Student: The site on this DUF5611 domain-containing protein mixes exposed hydrophobic side chains with acidic, basic and hydroxyl groups. How does a binder cover the greasy parts while satisfying their polar neighbors?

The target sequence is: MQEYPIKRGFKEGLKERMYEGIEEYFGLKPEDNDGVLTISSGAFKKMTVSLGDKEKALVVDTESDISLYDNLPEEEADRIVLETSRKYNKYLEFVTGYNTKERKKKATDAAKKSK

The starting minibinder, 89 residues long, is: SPGETPEEKEMRLNMVAIKKVKALLYQIIMKGASPASTRKLVKETVKILKARNLTMVAIVVLLALFRKGKMSKEQQEALRQLVAENFAQ

Here is the predicted structure of the unmutated complex.
Amino acid sequence: MQEYPIKRGFKEGLKERMYEGIEEYFGLKPEDNDGVLTISSGAFKKMTVSLGDKEKALVVDTESDISLYDNLPEEEADRIVLETSRKYNKYLEFVTGYNTKERKKKATDAAKKSK
Amino acid sequence: SPGETPEEKEMRLNMVAIKKVKALLYQIIMKGASPASTRKLVKETVKILKARNLTMVAIVVLLALFRKGKMSKEQQEALRQLVAENFAQ
């Protein structure tokens, strides 16, 4: 489970972007259970997305689908894993406003401040 | 190569990184590396994956390798836990 901070100015329309981003980047309509959005796609057996306390962070949980390697040649399965990762990172950027480099920096800075 | 998009280049480089990781972990699987050697190889593996921002998908690739290898379930779980510990840092 990972928590991703929301960039300043990205709190407006956050719930809409959480839903729209799944359709845009994963091409699926998520299952919605009380604000917890769920899909199965690519290398994810399950990906759930919700909001943390006071809607200050995006909370994401992922479960990997290793059966992918049972049904495909290894290189094709590897490409699907990598493509899933690319979509995941674009989704996070769309919703939170931070790209992958910025999210890593935010996590590092937060760890330093929590001491 | 001419005509390669940035996205195609990133995929190609990520495929190279995954092949390097598989080769390193194959040494563990086939050679039965000592605990110390296993920790060193896992740390090198994690470094390669972090440099390419591939940490979230690394477990899927490693588990697929473990299913194809001759490692016992105990050995596979020990390696999975060691990898997870290194990504948590």

Tutor: The structures and binding effects here, however plausible, are computed rather than measured. At the start, the binder's helix 1 lies against target L82 and the charged E74, E75, D78 and R79. Its helix 3 runs from target Y88, past V81, toward S64, I66 and D70.

Student: In the first step, is the binder substitution M11E predicted to reduce affinity for the target?

Tutor: Yes, predicted affinity falls sharply, so the starting design stays. M11, in helix 1, rests against target R79 and L82. The glutamate variant cannot be placed reliably, so its contacts are unknown, but a charge probably makes a poor cover for that leucine.

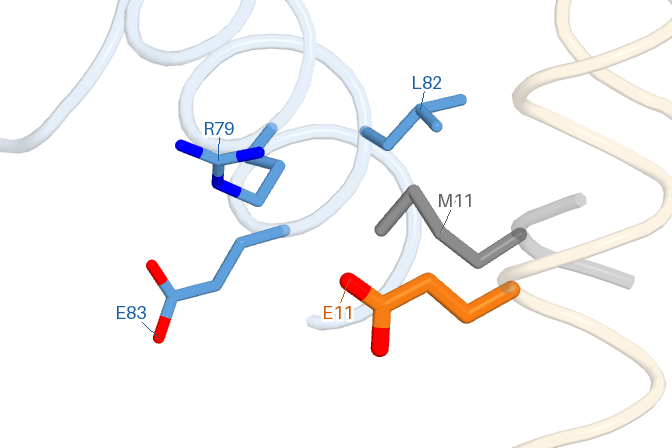
M11E is shown near target R79, L82 and E83, with the old side chain gray, the new one orange and target residues blue. Only one of the repeated predictions is pictured each time, with dashes for its possible hydrogen bonds; the description keeps to bonds found in a majority of the models.

Student: Is T55E predicted to be an improvement on the starting design?

Tutor: Yes, a large one, and it becomes the best design so far. T55, in helix 3, has no consistent partner, whereas glutamate forms a salt bridge with target K104. That charge pair is the likely reason, although packing also shifts around binder I18, M56, V57 and V60.

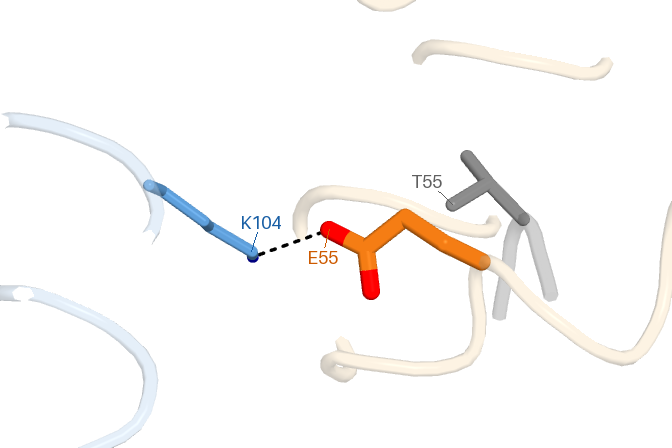
T55E is shown with target K104.

Student: Is the L63D variant modelled as a stronger or weaker binder than the best design so far?

Tutor: Stronger in the prediction, and D63 is carried forward with E55. Leucine at this helix 3 position leans on target I66, while aspartate sits against S64 and hydrogen-bonds to it. A short polar side chain seems to gain more from the serine than leucine does from its hydrophobic contact.

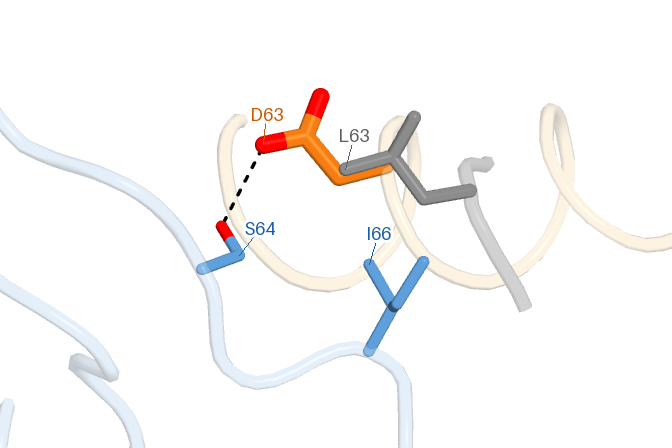
L63D is shown with target S64 and I66.

Student: Are R12E and R67K together expected to weaken or strengthen the association?

Tutor: Neither, so they are left out. Binder position 12, in helix 1, has no lasting target contact with either charge. In helix 3, K67 keeps the arginine's salt bridge to target D70 and its contact with I66, but loses a hydrogen bond to the I66 backbone. That bond may be dispensable.

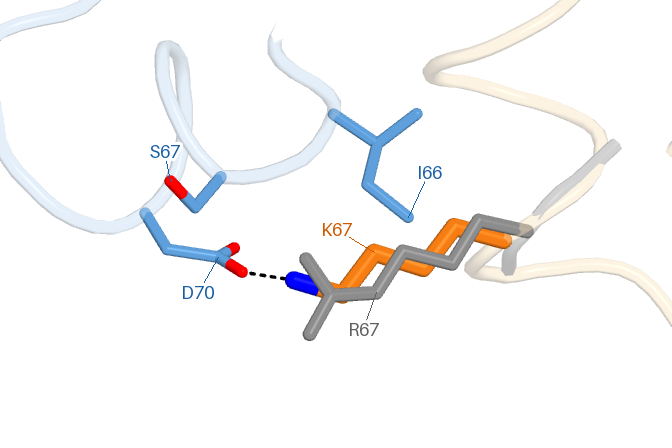
R67K is shown with target I66, S67 and D70.

Student: After E55L and I59M, is predicted binding worse than for the best design so far?

Tutor: Yes, it is predicted to bind worse, and neither is kept. Leucine gives up E55's contact with target K104. Farther along helix 3, I59 only grazes target T62 and S64, and methionine finds no regular partner. Losing K104 is a plausible cause, but this step cannot separate the two substitutions.

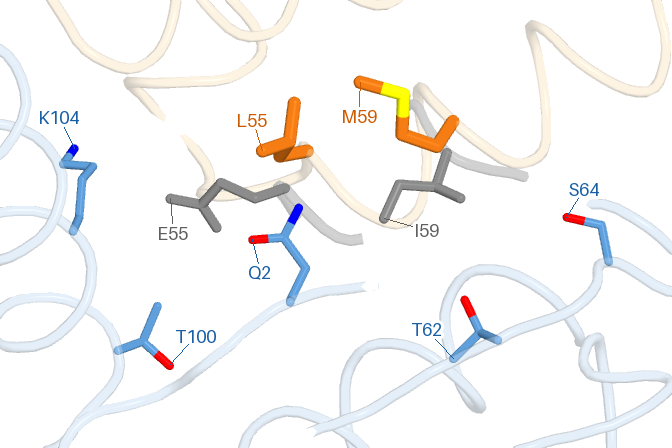
E55L and I59M are shown with target T62, S64, T100 and K104.

Student: Do V60W and R67Y reduce the computed affinity?

Tutor: No, computed affinity stays about level, and the pair is not adopted. V60, in helix 3, touches target A43 and V81. Tryptophan adds F44, S64, T84 and S85, plus a hydrogen bond to the A43 backbone, while binder M56 loses T84 and S85. Y67 still touches target I66 but lacks the backbone hydrogen bond and the D70 salt bridge. Gains and losses may cancel.

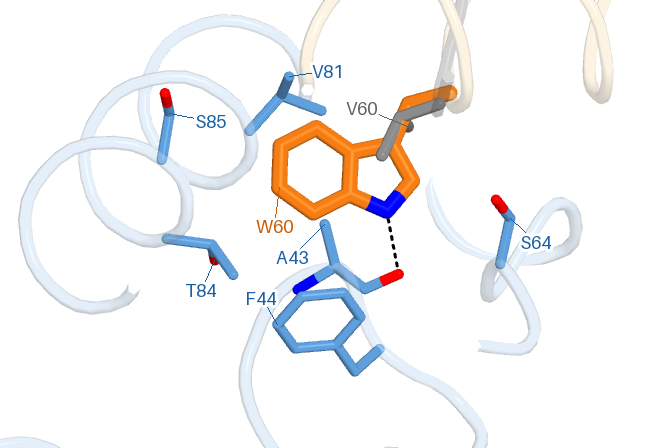
V60W is shown with target A43, F44, S64, V81, T84 and S85.

Student: Is A88P predicted to improve on the best design so far?

Tutor: No, it is a large setback, and alanine stays. Binder A88, in helix 4, only brushes target A107, T108 and A111, and proline still brushes A107 and A111, so direct contacts explain little. Proline lacks the backbone NH that helices use for hydrogen bonding, and may disturb how the binder sits. Elsewhere, binder N53 loses its backbone hydrogen bond to target N89.

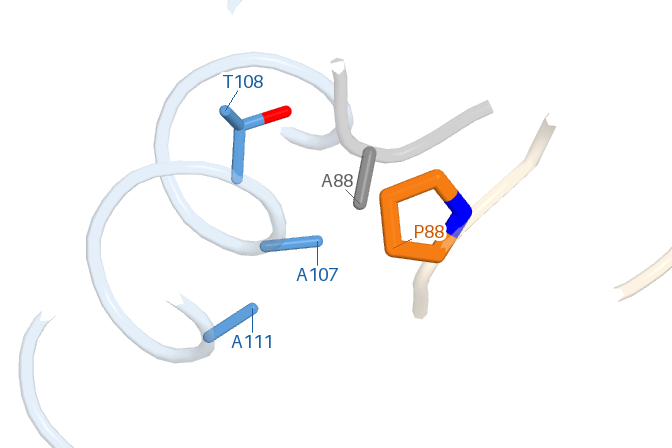
A88P is shown with target A107, T108 and A111.

Student: Is the variant with L54D and E55L expected to be a stronger or weaker binder?

Tutor: Weaker, by prediction, so both are dropped. In helix 3, D54 trades leucine's packing against target L82 for a hydrogen bond to S85, while L55 leaves K104 and just skims Q2. Either could hurt, though both steps containing E55L lose ground, which fits a useful role for the glutamate.

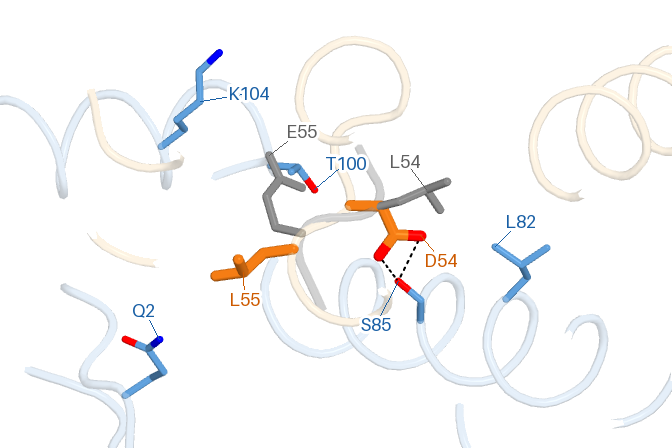
L54D and E55L are shown with target Q2, L82, S85 and K104.

Student: Does D63Y weaken or strengthen the modelled association?

Tutor: It greatly weakens the modelled association, and D63 remains. Tyrosine lies against target I66 and forfeits the hydrogen bond to S64, while binder V60 loses target A43. A bulky ring appears to be a poor exchange for that compact polar contact.

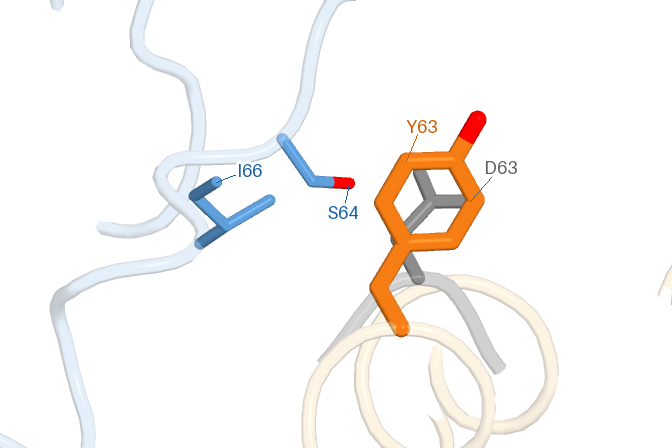
D63Y is shown with target S64 and I66.

Student: Is the design predicted to be a worse binder after D63H and K68N?

Tutor: Yes, predicted binding is far worse, and neither is retained. Histidine touches target S64 and I66 without making aspartate's hydrogen bond. Binder position 68, also in helix 3, has no stable target contact before or after. Suspicion therefore falls on D63H, although it is not tested alone.

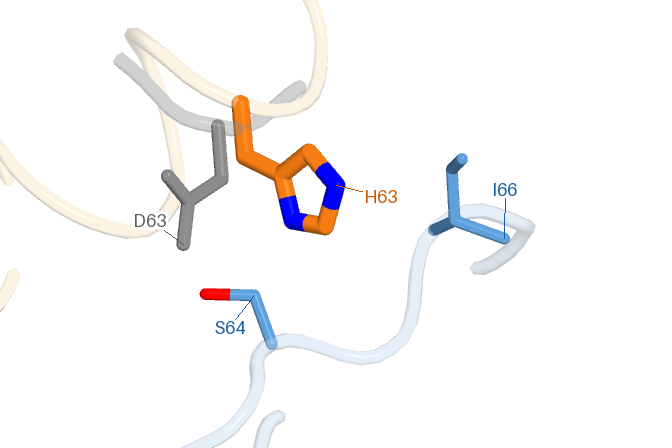
D63H is shown with target S64 and I66.

Student: Does E7F reduce the predicted affinity?

Tutor: No, predicted affinity is essentially unchanged, and E7 stays. This helix 1 glutamate hardly reaches target R86, whereas phenylalanine settles against it. Aromatic rings can pair well with arginine, but this contact seems to add little.

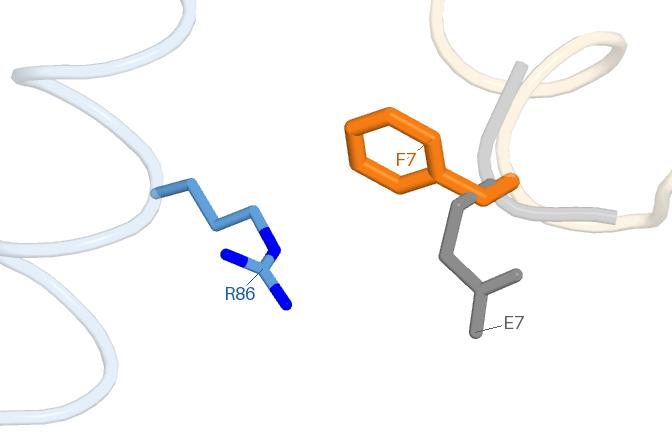
E7F is shown with target R86.

Student: Is I18K expected to be an improvement on the best design so far?

Tutor: No, it is a long way backward and is discarded. I18, in helix 1, covers target D78, V81 and L82. Lysine forms salt bridges with E74 and D78 but leaves V81 and L82, and binder K22 loses its own bridge to D78. The new charge apparently competes with an existing one while sacrificing hydrophobic packing.

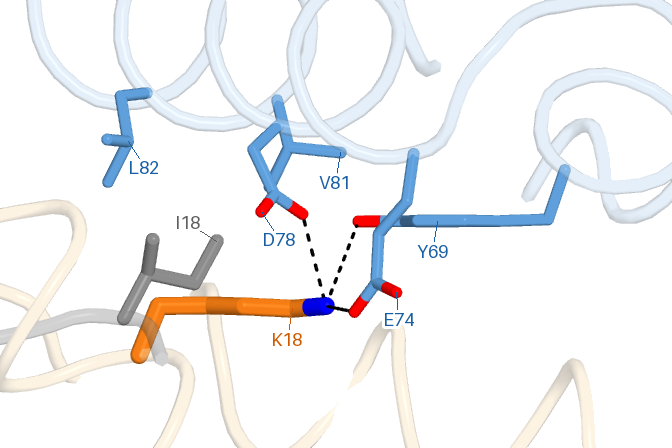
I18K is shown with target E74, D78, V81 and L82.

Student: Is the D63F variant computed to be a stronger or weaker binder?

Tutor: Much weaker in the prediction, so aspartate stays. Like tyrosine, phenylalanine meets target I66 and makes no hydrogen bond to S64. A salt bridge appears between binder K68 and target E74, but binder I18, N53 and M56 all give up contacts, suggesting that the ring unsettles the wider interface.

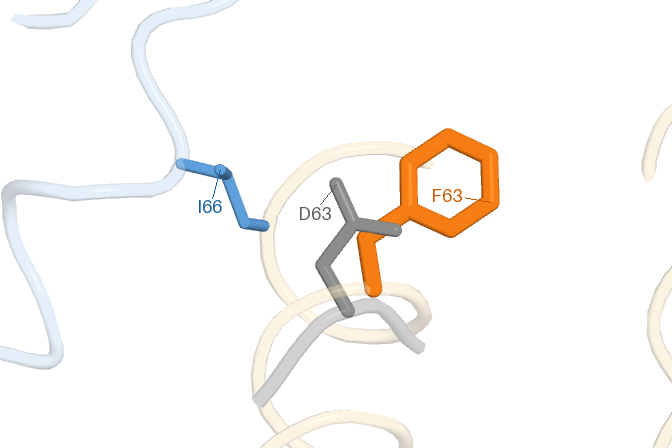
D63F is shown with target I66, with the old binder laid onto the new pose.

Student: Are M11Y and N14M predicted to weaken or strengthen the association?

Tutor: They do neither, and are set aside. Both helix 1 positions keep touching target L82, with Y11 losing R79 and M14 gaining R86. Beside the M11E result, this suggests that position 11 accepts another large, uncharged side chain more readily than an acid.

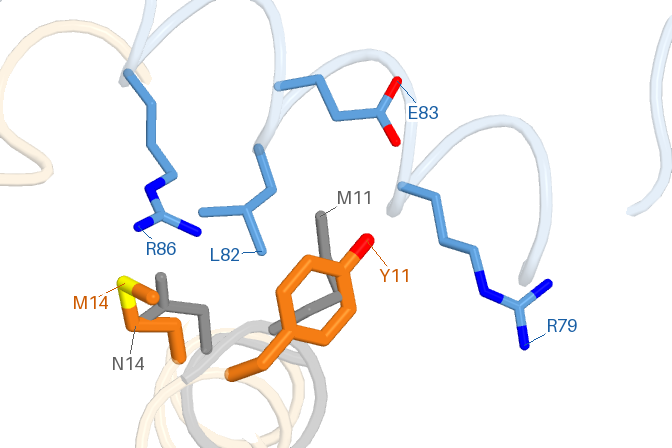
M11Y and N14M are shown with target R79, L82, E83 and R86.

Student: After I18L and I59Q, is predicted binding worse than for the best design so far?

Tutor: No, it is predicted to bind better, and both are carried forward. L18 keeps target D78 and L82, though not V81. Where I59 only grazes the target strand, Q59 hydrogen-bonds to both the backbone and the side chain of T62. Those bonds are an attractive explanation, but neither substitution is tested alone, so the credit belongs to the pair.

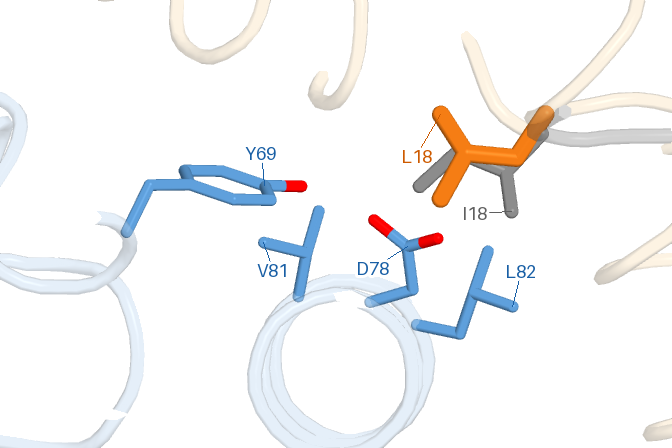
I18L is shown with target Y69, D78, V81 and L82.

Student: Does K50H reduce the modelled affinity?

Tutor: No, modelled affinity holds about steady, and K50 stays. This helix 2 position makes a backbone hydrogen bond to target K104 with either residue, which may explain the tolerance. Histidine also rests against K104, without evident benefit.

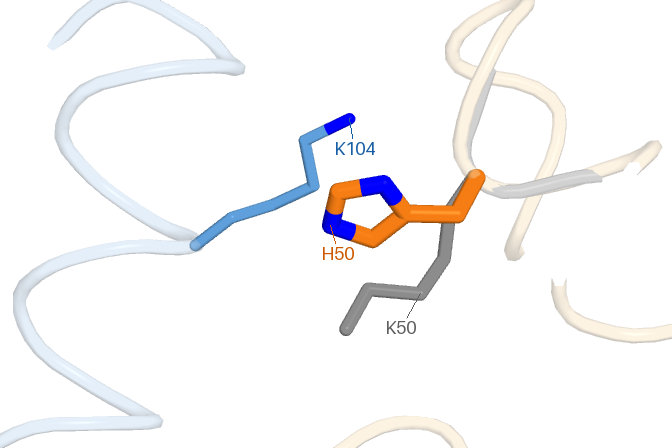
K50H is shown with target K104.

Student: Is A88N predicted to be an improvement?

Tutor: No, it is roughly equal and is not taken up. Asparagine sits against target A111, where alanine makes only glancing contact with T108 and A111. This supports the idea that proline's cost here comes from its effect on the backbone.

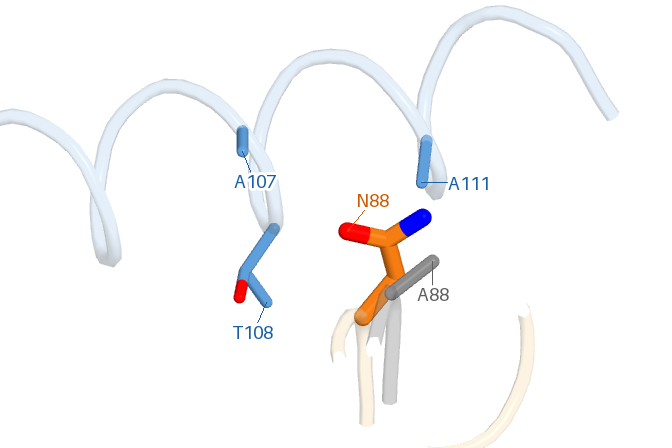
A88N is shown with target A107, T108 and A111.

Student: Is the G69S variant expected to be a stronger or weaker binder than the best design so far?

Tutor: Neither, as the prediction puts it about on par, and glycine stays. This binder loop position makes no sustained target contact with either residue, so the added hydroxyl presumably has nothing to offer the interface.

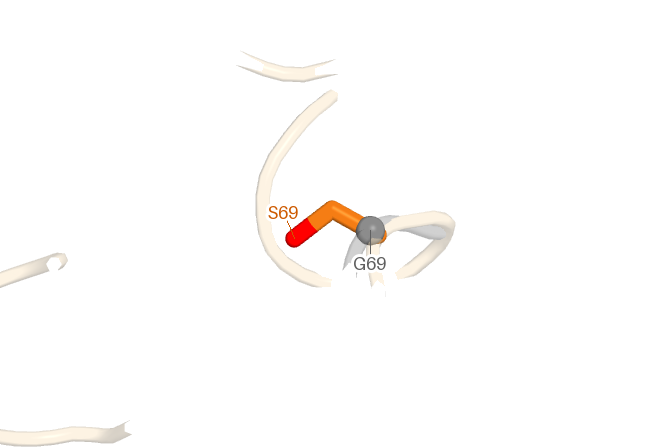
G69S is shown with no target residue close enough to be drawn.

Student: Which design comes out best overall?

Tutor: The one carrying I18L, T55E, I59Q and L63D. It is predicted to bind far better than the start, and its interface is modelled with confidence.

Its sequence is: SPGETPEEKEMRLNMVALKKVKALLYQIIMKGASPASTRKLVKETVKILKARNLEMVAQVVLDALFRKGKMSKEQQEALRQLVAENFAQ

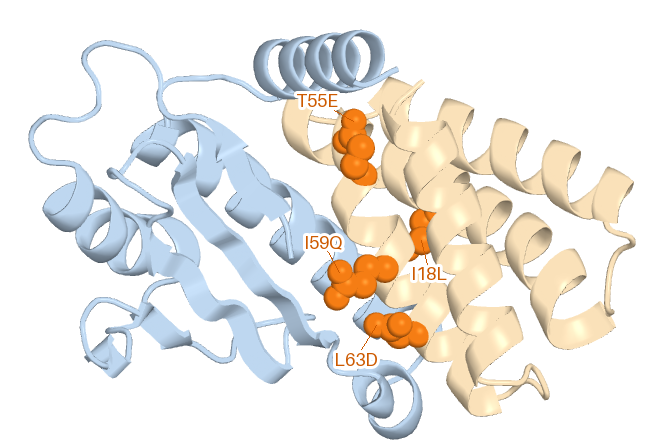
The whole final complex is shown with the target pale blue, the binder pale orange and the side chains that differ from the start as orange spheres.

Student: What does this target want from a binder?

Tutor: The predictions favor a hydrophobic center with well-placed polar partners around it. Binder M11, M15, L18 and L54 cover target L82, V57 and V60 cover V81, and M56 lies against F44 and Y88. Around that center, they favor glutamate at binder position 55 for target K104 and aspartate at 63 for S64. Glutamine at 59, which bonds to target T62, is favored in combination with L18. Binder K22 pairs with target E74 and D78, and R67 with D70, though position 67 appears more forgiving.

The predictions argue against an acid at binder position 11, lysine at 18, aromatic rings at 63, proline at 88, and combinations that replace E55 with leucine. Extra contact at positions 7, 50 and 88 brings no clear predicted gain, so the priority is to keep the hydrophobic patch covered and match the polar groups beside it.